User: How does this antibody Fv sit on its target, the RNA-binding protein KhpA from Sporolactobacillus?

Target: MEELIKAIVFPLIDDHEHVQIEKQEEPDHVTYVLTVAKQDMGKVIGRHGSVAEAVRTVVSAVGSAKGLDVRFLIRE

Starting design: VH: EVQLLESGGGLVQPGGSLRLSCAASGITGFGDYDMYWVRQAPGKGLEWIGSIHGGSSSNTYYADSAKGRFTISRDNSKNTLYLQMNSLRAEDTAVYYCARGLDPQTAAFDLWGQGTLVTVSS VL: DIQMTQSPSSLSASVGDRVTITCQASESYLDYFLAWYQQKPGKAPKLLIYRVDDLQSGVPSRFSGSGSGTDFTLTISSLQPEDFATYYCQQGYYDGTQIVTFGGGTKVEIK

In silico complex, binder last:
Amino acid sequence: MEELIKAIVFPLIDDHEHVQIEKQEEPDHVTYVLTVAKQDMGKVIGRHGSVAEAVRTVVSAVGSAKGLDVRFLIRE
Amino acid sequence: EVQLLESGGGLVQPGGSLRLSCAASGITGFGDYDMYWVRQAPGKGLEWIGSIHGGSSSNTYYADSAKGRFTISRDNSKNTLYLQMNSLRAEDTAVYYCARGLDPQTAAFDLWGQGTLVTVSS
Amino acid sequence: DIQMTQSPSSLSASVGDRVTITCQASESYLDYFLAWYQQKPGKAPKLLIYRVDDLQSGVPSRFSGSGSGTDFTLTISSLQPEDFATYYCQQGYYDGTQIVTFGGGTKVEIK
């Protein structure tokens, strides 16, 4: 999952060294939290959330294929 | 000063039509901002009516309550946002606000007009 | 569509109290699109918080936001007399089209 998120995000951003992905496990779901440098936030979100929604859709679909409820968040 | 000012509200009968305007002043690059209409019935909460995106596309989006009856447009050369309301109903009675999007990435509204009252009554 | 449920619908508190208002989304979406507004009687709403926890310029630091997933909170750390208002959460989201949803509002009264 982490490598999938990186593969989508890295081509879009400038500061790869500030990228962090944290996995937060809960009893009924798993959340991946992407941290990017502040200057890259707009690029990962995209206009009208288009990039972030695409990532969320892919992550959710991969999770569902494995029988998991997987969620995605973006933070500075 | 950066301001939004709505106008065109008033009393109208059911089935009638009304056109609201929202004049922007002090905004550089008005055409790049996403713009929004939000209404508030007396004593009630906020209800999003629709959006018009900034930039080259100027796509419009509507709440179900507005689809087919309301049309959002803008004239970027006049720094003006419009709401055309047709087939008005009593439940459309509200204060109508225009609002500016902070940026296209957050969907937050950082600037609001003072509102214009629309009353739909016999 | 995502529904936003605020609680409580109203509350009364004393000056200096810590006030907590919650907003629950009917399903999880991108938290990044979560905002809070203050509206005083007869006035337009004012943006307080965007991106869940980012404070808008000119908003006092006693206001803070938190939460993730479906559960979000606006906190006023020490209630002041000027905080008498109604508060709204809001989420914008994309689902083949743009949709914006407000919570039902929370009226805060000062005792």

Advisor: The predictions give it no reliable placement. Structures and outcomes here are all computed, so each effect on binding reflects an interface score rather than an experiment. Numbering is sequential along each chain, with antibody residues marked VH or VL. Each candidate is made from and compared with the working design, the best so far.

User: What do VH Asp34Gln in CDR-H1 and VL Ser28Gly in CDR-L1 do?

Advisor: This candidate is inferior by the score. With no dependable pose before or after, contacts cannot explain why.

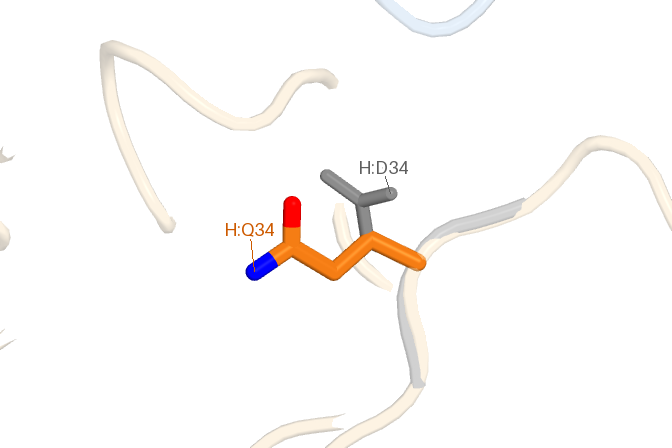
VH Asp34Gln, with the old binder overlaid on the new pose, has its old side chain gray and its new one orange, while target residues, otherwise blue, are too distant to appear. The close-ups each come from a single predicted structure, whose polar contacts are dashed; the text follows the consensus of the predictions, so the two can differ.

User: And VL Leu30Arg with VL Tyr32His, both in CDR-L1?

Advisor: The score is about level, so neither is kept. VL Arg30 grazes target Arg56 and Leu73, while VL His32 finds no consistent partner.

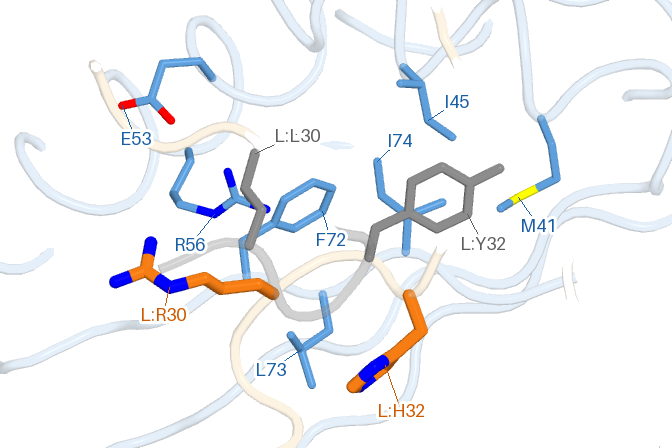
VL Leu30Arg and VL Tyr32His, with target Ile45, Arg56 and Leu73.

User: What about VH Gly54Met in CDR-H2 with VL Ser28Asn?

Advisor: They make little difference to the score and are dropped. The placement remains uncertain.

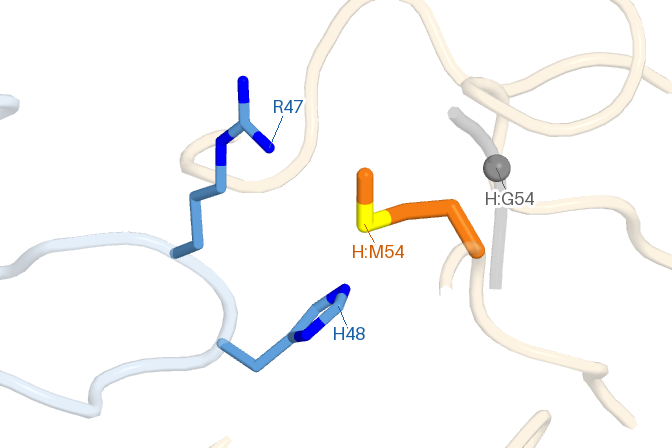
VH Gly54Met, with target Arg47 and His48.

User: How do VH Gln105Tyr in CDR-H3 and VL Phe33Val in CDR-L1 fare?

Advisor: The pair is superior by the score and becomes the working design. A defined pose emerges, with VH Tyr105 lying against target Gly42, Gly46 and Arg47. Glycines leave backbone exposed, which may suit a flat ring. VL Val33 makes no consistent contact, but the two effects cannot be separated.

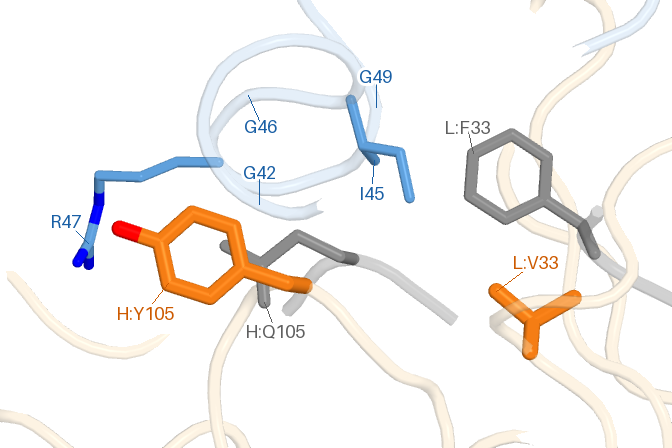
VH Gln105Tyr and VL Phe33Val, with target Gly42, Gly46 and Arg47.

User: What of VL Tyr29Leu in CDR-L1 with VL Gly96Phe in CDR-L3?

Advisor: They score about the same and are set aside. VL Tyr29 packs against and hydrogen-bonds to target Arg56, whereas leucine only brushes Leu73. VL Phe96 loses the glycine's faint contact with target Glu53. The contacts don't explain why these losses cost so little.

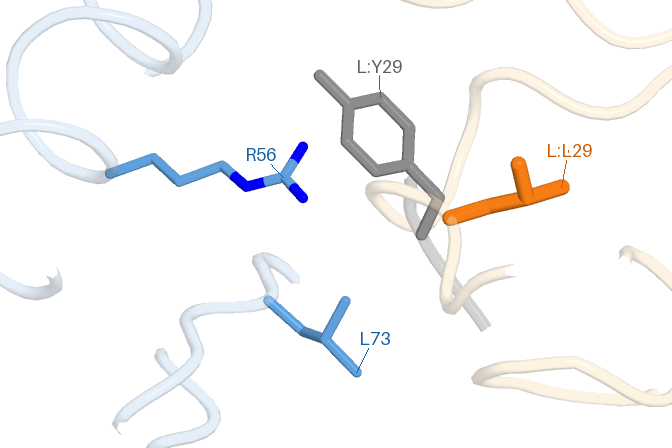
VL Tyr29Leu, with target Arg56 and Leu73.

User: And VL Arg51Pro in CDR-L2 with VL Tyr94Asp in CDR-L3?

Advisor: By the score this is far inferior, and the pose becomes unreliable. In the working design, VL Arg51 skims target Lys38 and Glu76, and VL Tyr94 rests on target His48 and Gly49. Aspartate cannot supply that ring surface, and proline may distort its loop. Either could be responsible.

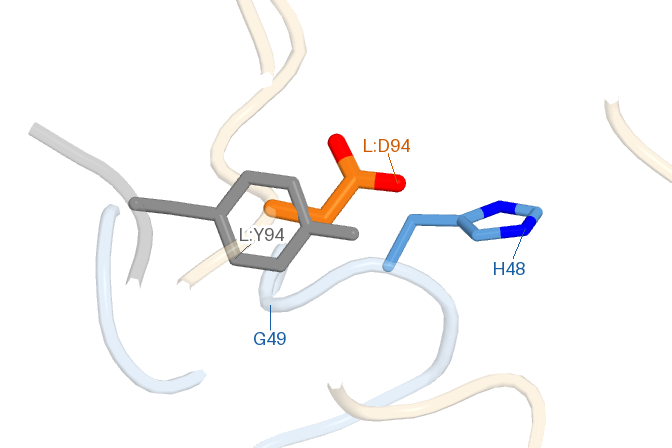
VL Tyr94Asp, with target His48 and Gly49.

User: What happens with VL Asp31Thr and VL Tyr32Phe in CDR-L1?

Advisor: The result is roughly a tie, so the working design stands. VL Thr31 keeps the aspartate's light touch on target Ile74 but not Arg75. The ring at VL 32 moves from target Met41 and Ile45 to Ile74. As the pose shifts, VL Tyr93 takes over from VL Tyr94 on target His48, and other CDR-L1 packing is lost.

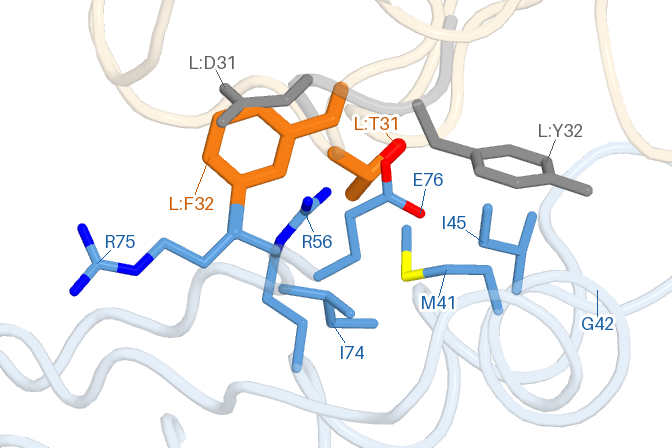
VL Asp31Thr and VL Tyr32Phe, with target Met41, Ile45, Ile74 and Arg75.

User: How about VH His53Trp in CDR-H2 with VL Asp54Asn in CDR-L2?

Advisor: This candidate is superior by the score, and both replacements carry forward. VH Trp53 still packs on target His48, though without the histidine's hydrogen bond. VL Asn54 trades a salt bridge with target Lys38 for hydrogen bonds to both Lys38 and Glu76. A neutral amide plausibly suits these oppositely charged partners, although neither replacement is isolated.

Elsewhere, VL Arg51 gains a salt bridge with target Glu76, VL Ser68 a hydrogen bond to Arg75, and VH Tyr105 packing on Ile45. Some CDR-L1 packing disappears.

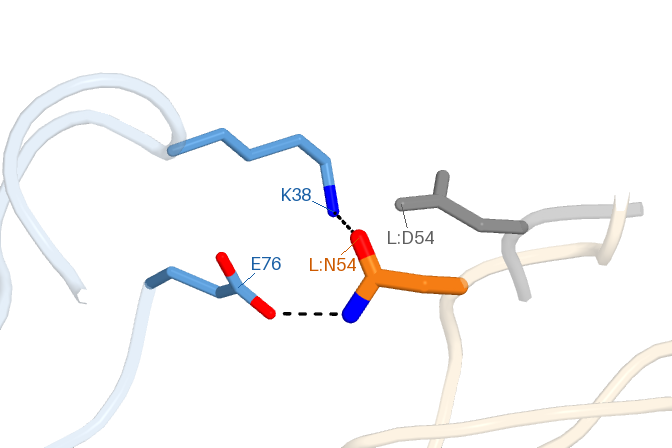
VL Asp54Asn, with target Lys38 and Glu76.

User: What do VH Gly54Ile and VL Tyr94Trp do?

Advisor: They prove far inferior by the score, leaving no trustworthy pose. VH Gly54 just reaches target Arg47, and VL Tyr94 covers target His48 and Gly49. Extra bulk at either position might crowd this target loop.

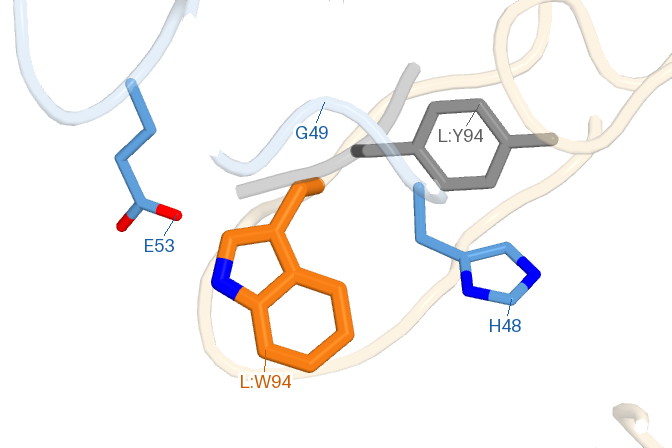
VL Tyr94Trp, overlaid on the earlier design's pose, with target His48, Gly49 and Glu53.

User: And VL Asp31Glu alone?

Advisor: The score barely moves, and it is not adopted. The longer acid preserves the salt bridge with target Arg75 but gives up packing on Leu73. VL Ser68 also loses its hydrogen bond to Arg75.

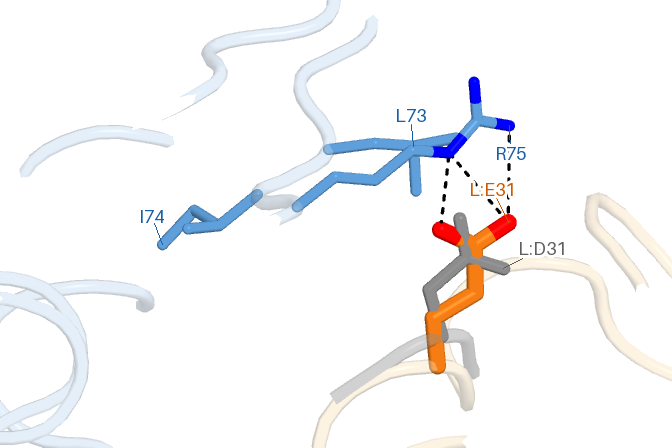
VL Asp31Glu, with target Leu73, Ile74 and Arg75.

User: What about VL Tyr32Thr with VL Asn54Ser?

Advisor: That combination is far inferior by the score, with no settled pose. The shorter side chains may fail to reach target Ile45, where VL Tyr32 packs, and target Lys38 and Glu76, which VL Asn54 links. Their separate costs are unknown.

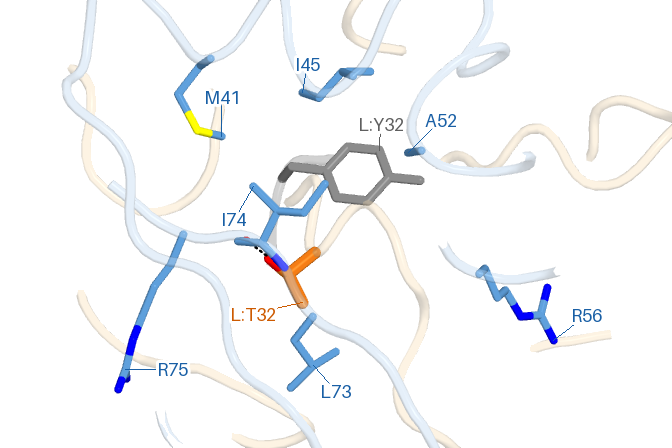
VL Tyr32Thr, with target Met41, Ile45 and Ala52.

User: How does VH Gly54Ile fare alone?

Advisor: It is inferior by the score. Like glycine, isoleucine hardly contacts target Arg47, but the pose shifts. VH Asp34 and VH Trp53 pick up contacts with Arg47, while VH Pro104 loses its packing there and cedes its backbone hydrogen bond with target His48 to VH Tyr105. A branched, nonpolar side chain seems ill-suited here. The earlier pair's larger drop suggests that VL Tyr94Trp adds its own harm.

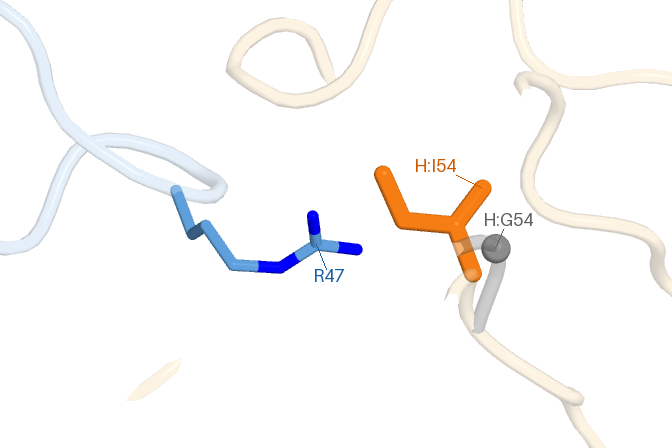
VH Gly54Ile, with the old binder overlaid on the new pose, and target Arg47.

User: And VH Gly54Glu?

Advisor: Glutamate is superior by the score and joins the working design. Where glycine only grazes target Arg47, it forms a salt bridge and also packs on His48. The position evidently has room for a flexible side chain, and complementary charge probably explains the gain.

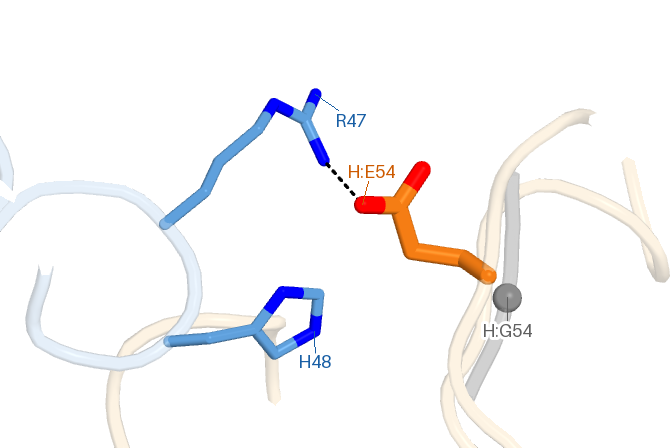
VH Gly54Glu, with target Arg47 and His48.

User: What about VL Asp31Glu together with VL Asp53Lys in CDR-L2?

Advisor: By the score the pair is superior, and both are kept. VL Glu31 retains the salt bridge with target Arg75 and adds packing there, while VL Ser68 again loses its hydrogen bond. VL Asp53 pairs with target Lys38 but lies near the like-charged Glu76. Lysine gives up that salt bridge, packs on Glu76 and hydrogen-bonds to its backbone. Since VL Asp31Glu alone changes little in an earlier design, the lysine probably drives the gain, perhaps by relieving repulsion.

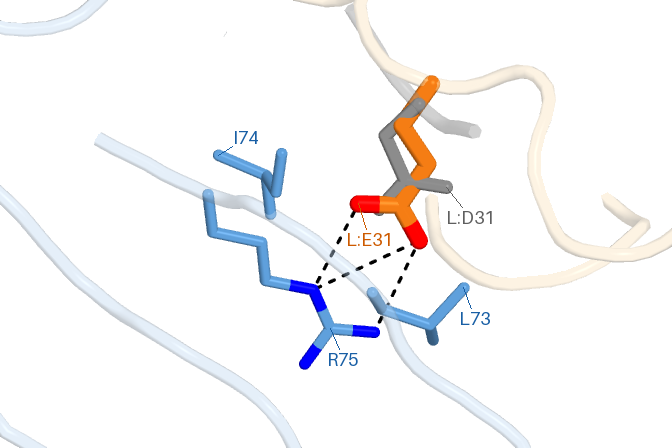
VL Asp31Glu, with target Leu73, Ile74 and Arg75.

User: And VH Glu54Ile with VL Tyr94Trp?

Advisor: This candidate is far inferior by the score, and its placement is uncertain. Isoleucine cannot keep the salt bridge with target Arg47, and tryptophan may fit poorly where tyrosine lies on target His48 and Gly49.

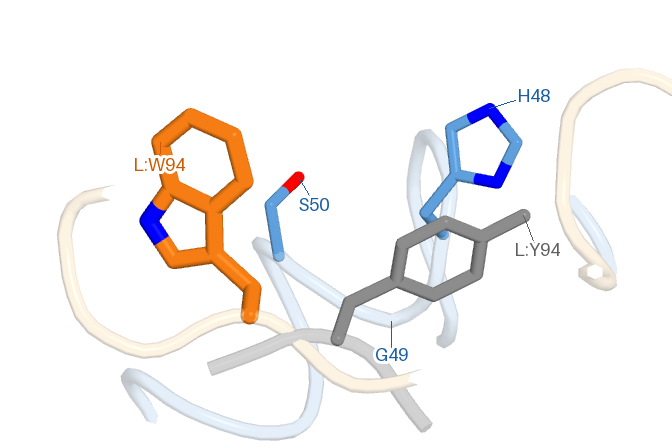
VL Tyr94Trp, with target His48, Gly49 and Ser50.

User: Which design is best overall?

Advisor: The one combining VH His53Trp, Gly54Glu and Gln105Tyr with VL Asp31Glu, Phe33Val, Asp53Lys and Asp54Asn. It is far superior to the start by the score, with a confidently predicted interface.

Final design: VH: EVQLLESGGGLVQPGGSLRLSCAASGITGFGDYDMYWVRQAPGKGLEWIGSIWEGSSSNTYYADSAKGRFTISRDNSKNTLYLQMNSLRAEDTAVYYCARGLDPYTAAFDLWGQGTLVTVSS VL: DIQMTQSPSSLSASVGDRVTITCQASESYLEYVLAWYQQKPGKAPKLLIYRVKNLQSGVPSRFSGSGSGTDFTLTISSLQPEDFATYYCQQGYYDGTQIVTFGGGTKVEIK

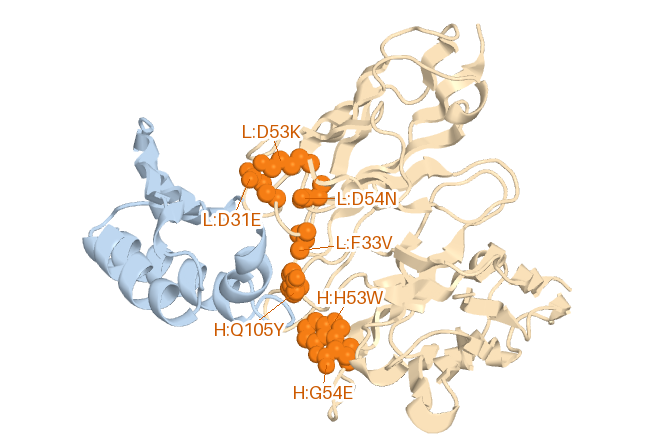
The whole final complex, with the target pale blue, the binder pale orange and side chains that differ from the start as orange spheres.

User: What does this target want from a binder?

Advisor: The predictions favor enclosing the target loop at Arg47 to Gly49. VH Glu54 supplies an acid for Arg47, while VH Asp34, VH Trp53, VH Pro104 and VL Tyr94 surround His48 with packing and hydrogen bonds.

On the target's helices they favor aromatic rings: VH Tyr105 over Gly42 and Ile45, VL Tyr32 against Ile45 and Ala52, and VL Tyr93 hydrogen-bonding to Glu53 and Arg56. VL Tyr29 also meets Arg56 but appears replaceable.

At the target's C-terminus they favor an acid at VL 31 for Arg75, basic residues at VL 51 and 53 by Glu76, and an amide at VL 54 linking Glu76 with Lys38.

They disfavor isoleucine at VH 54 and probably an acid at VL 53 or tryptophan at VL 94. On evidence from pairs only, they also argue against shortening VL Tyr32 and VL Asn54, or combining proline at VL 51 with aspartate at VL 94.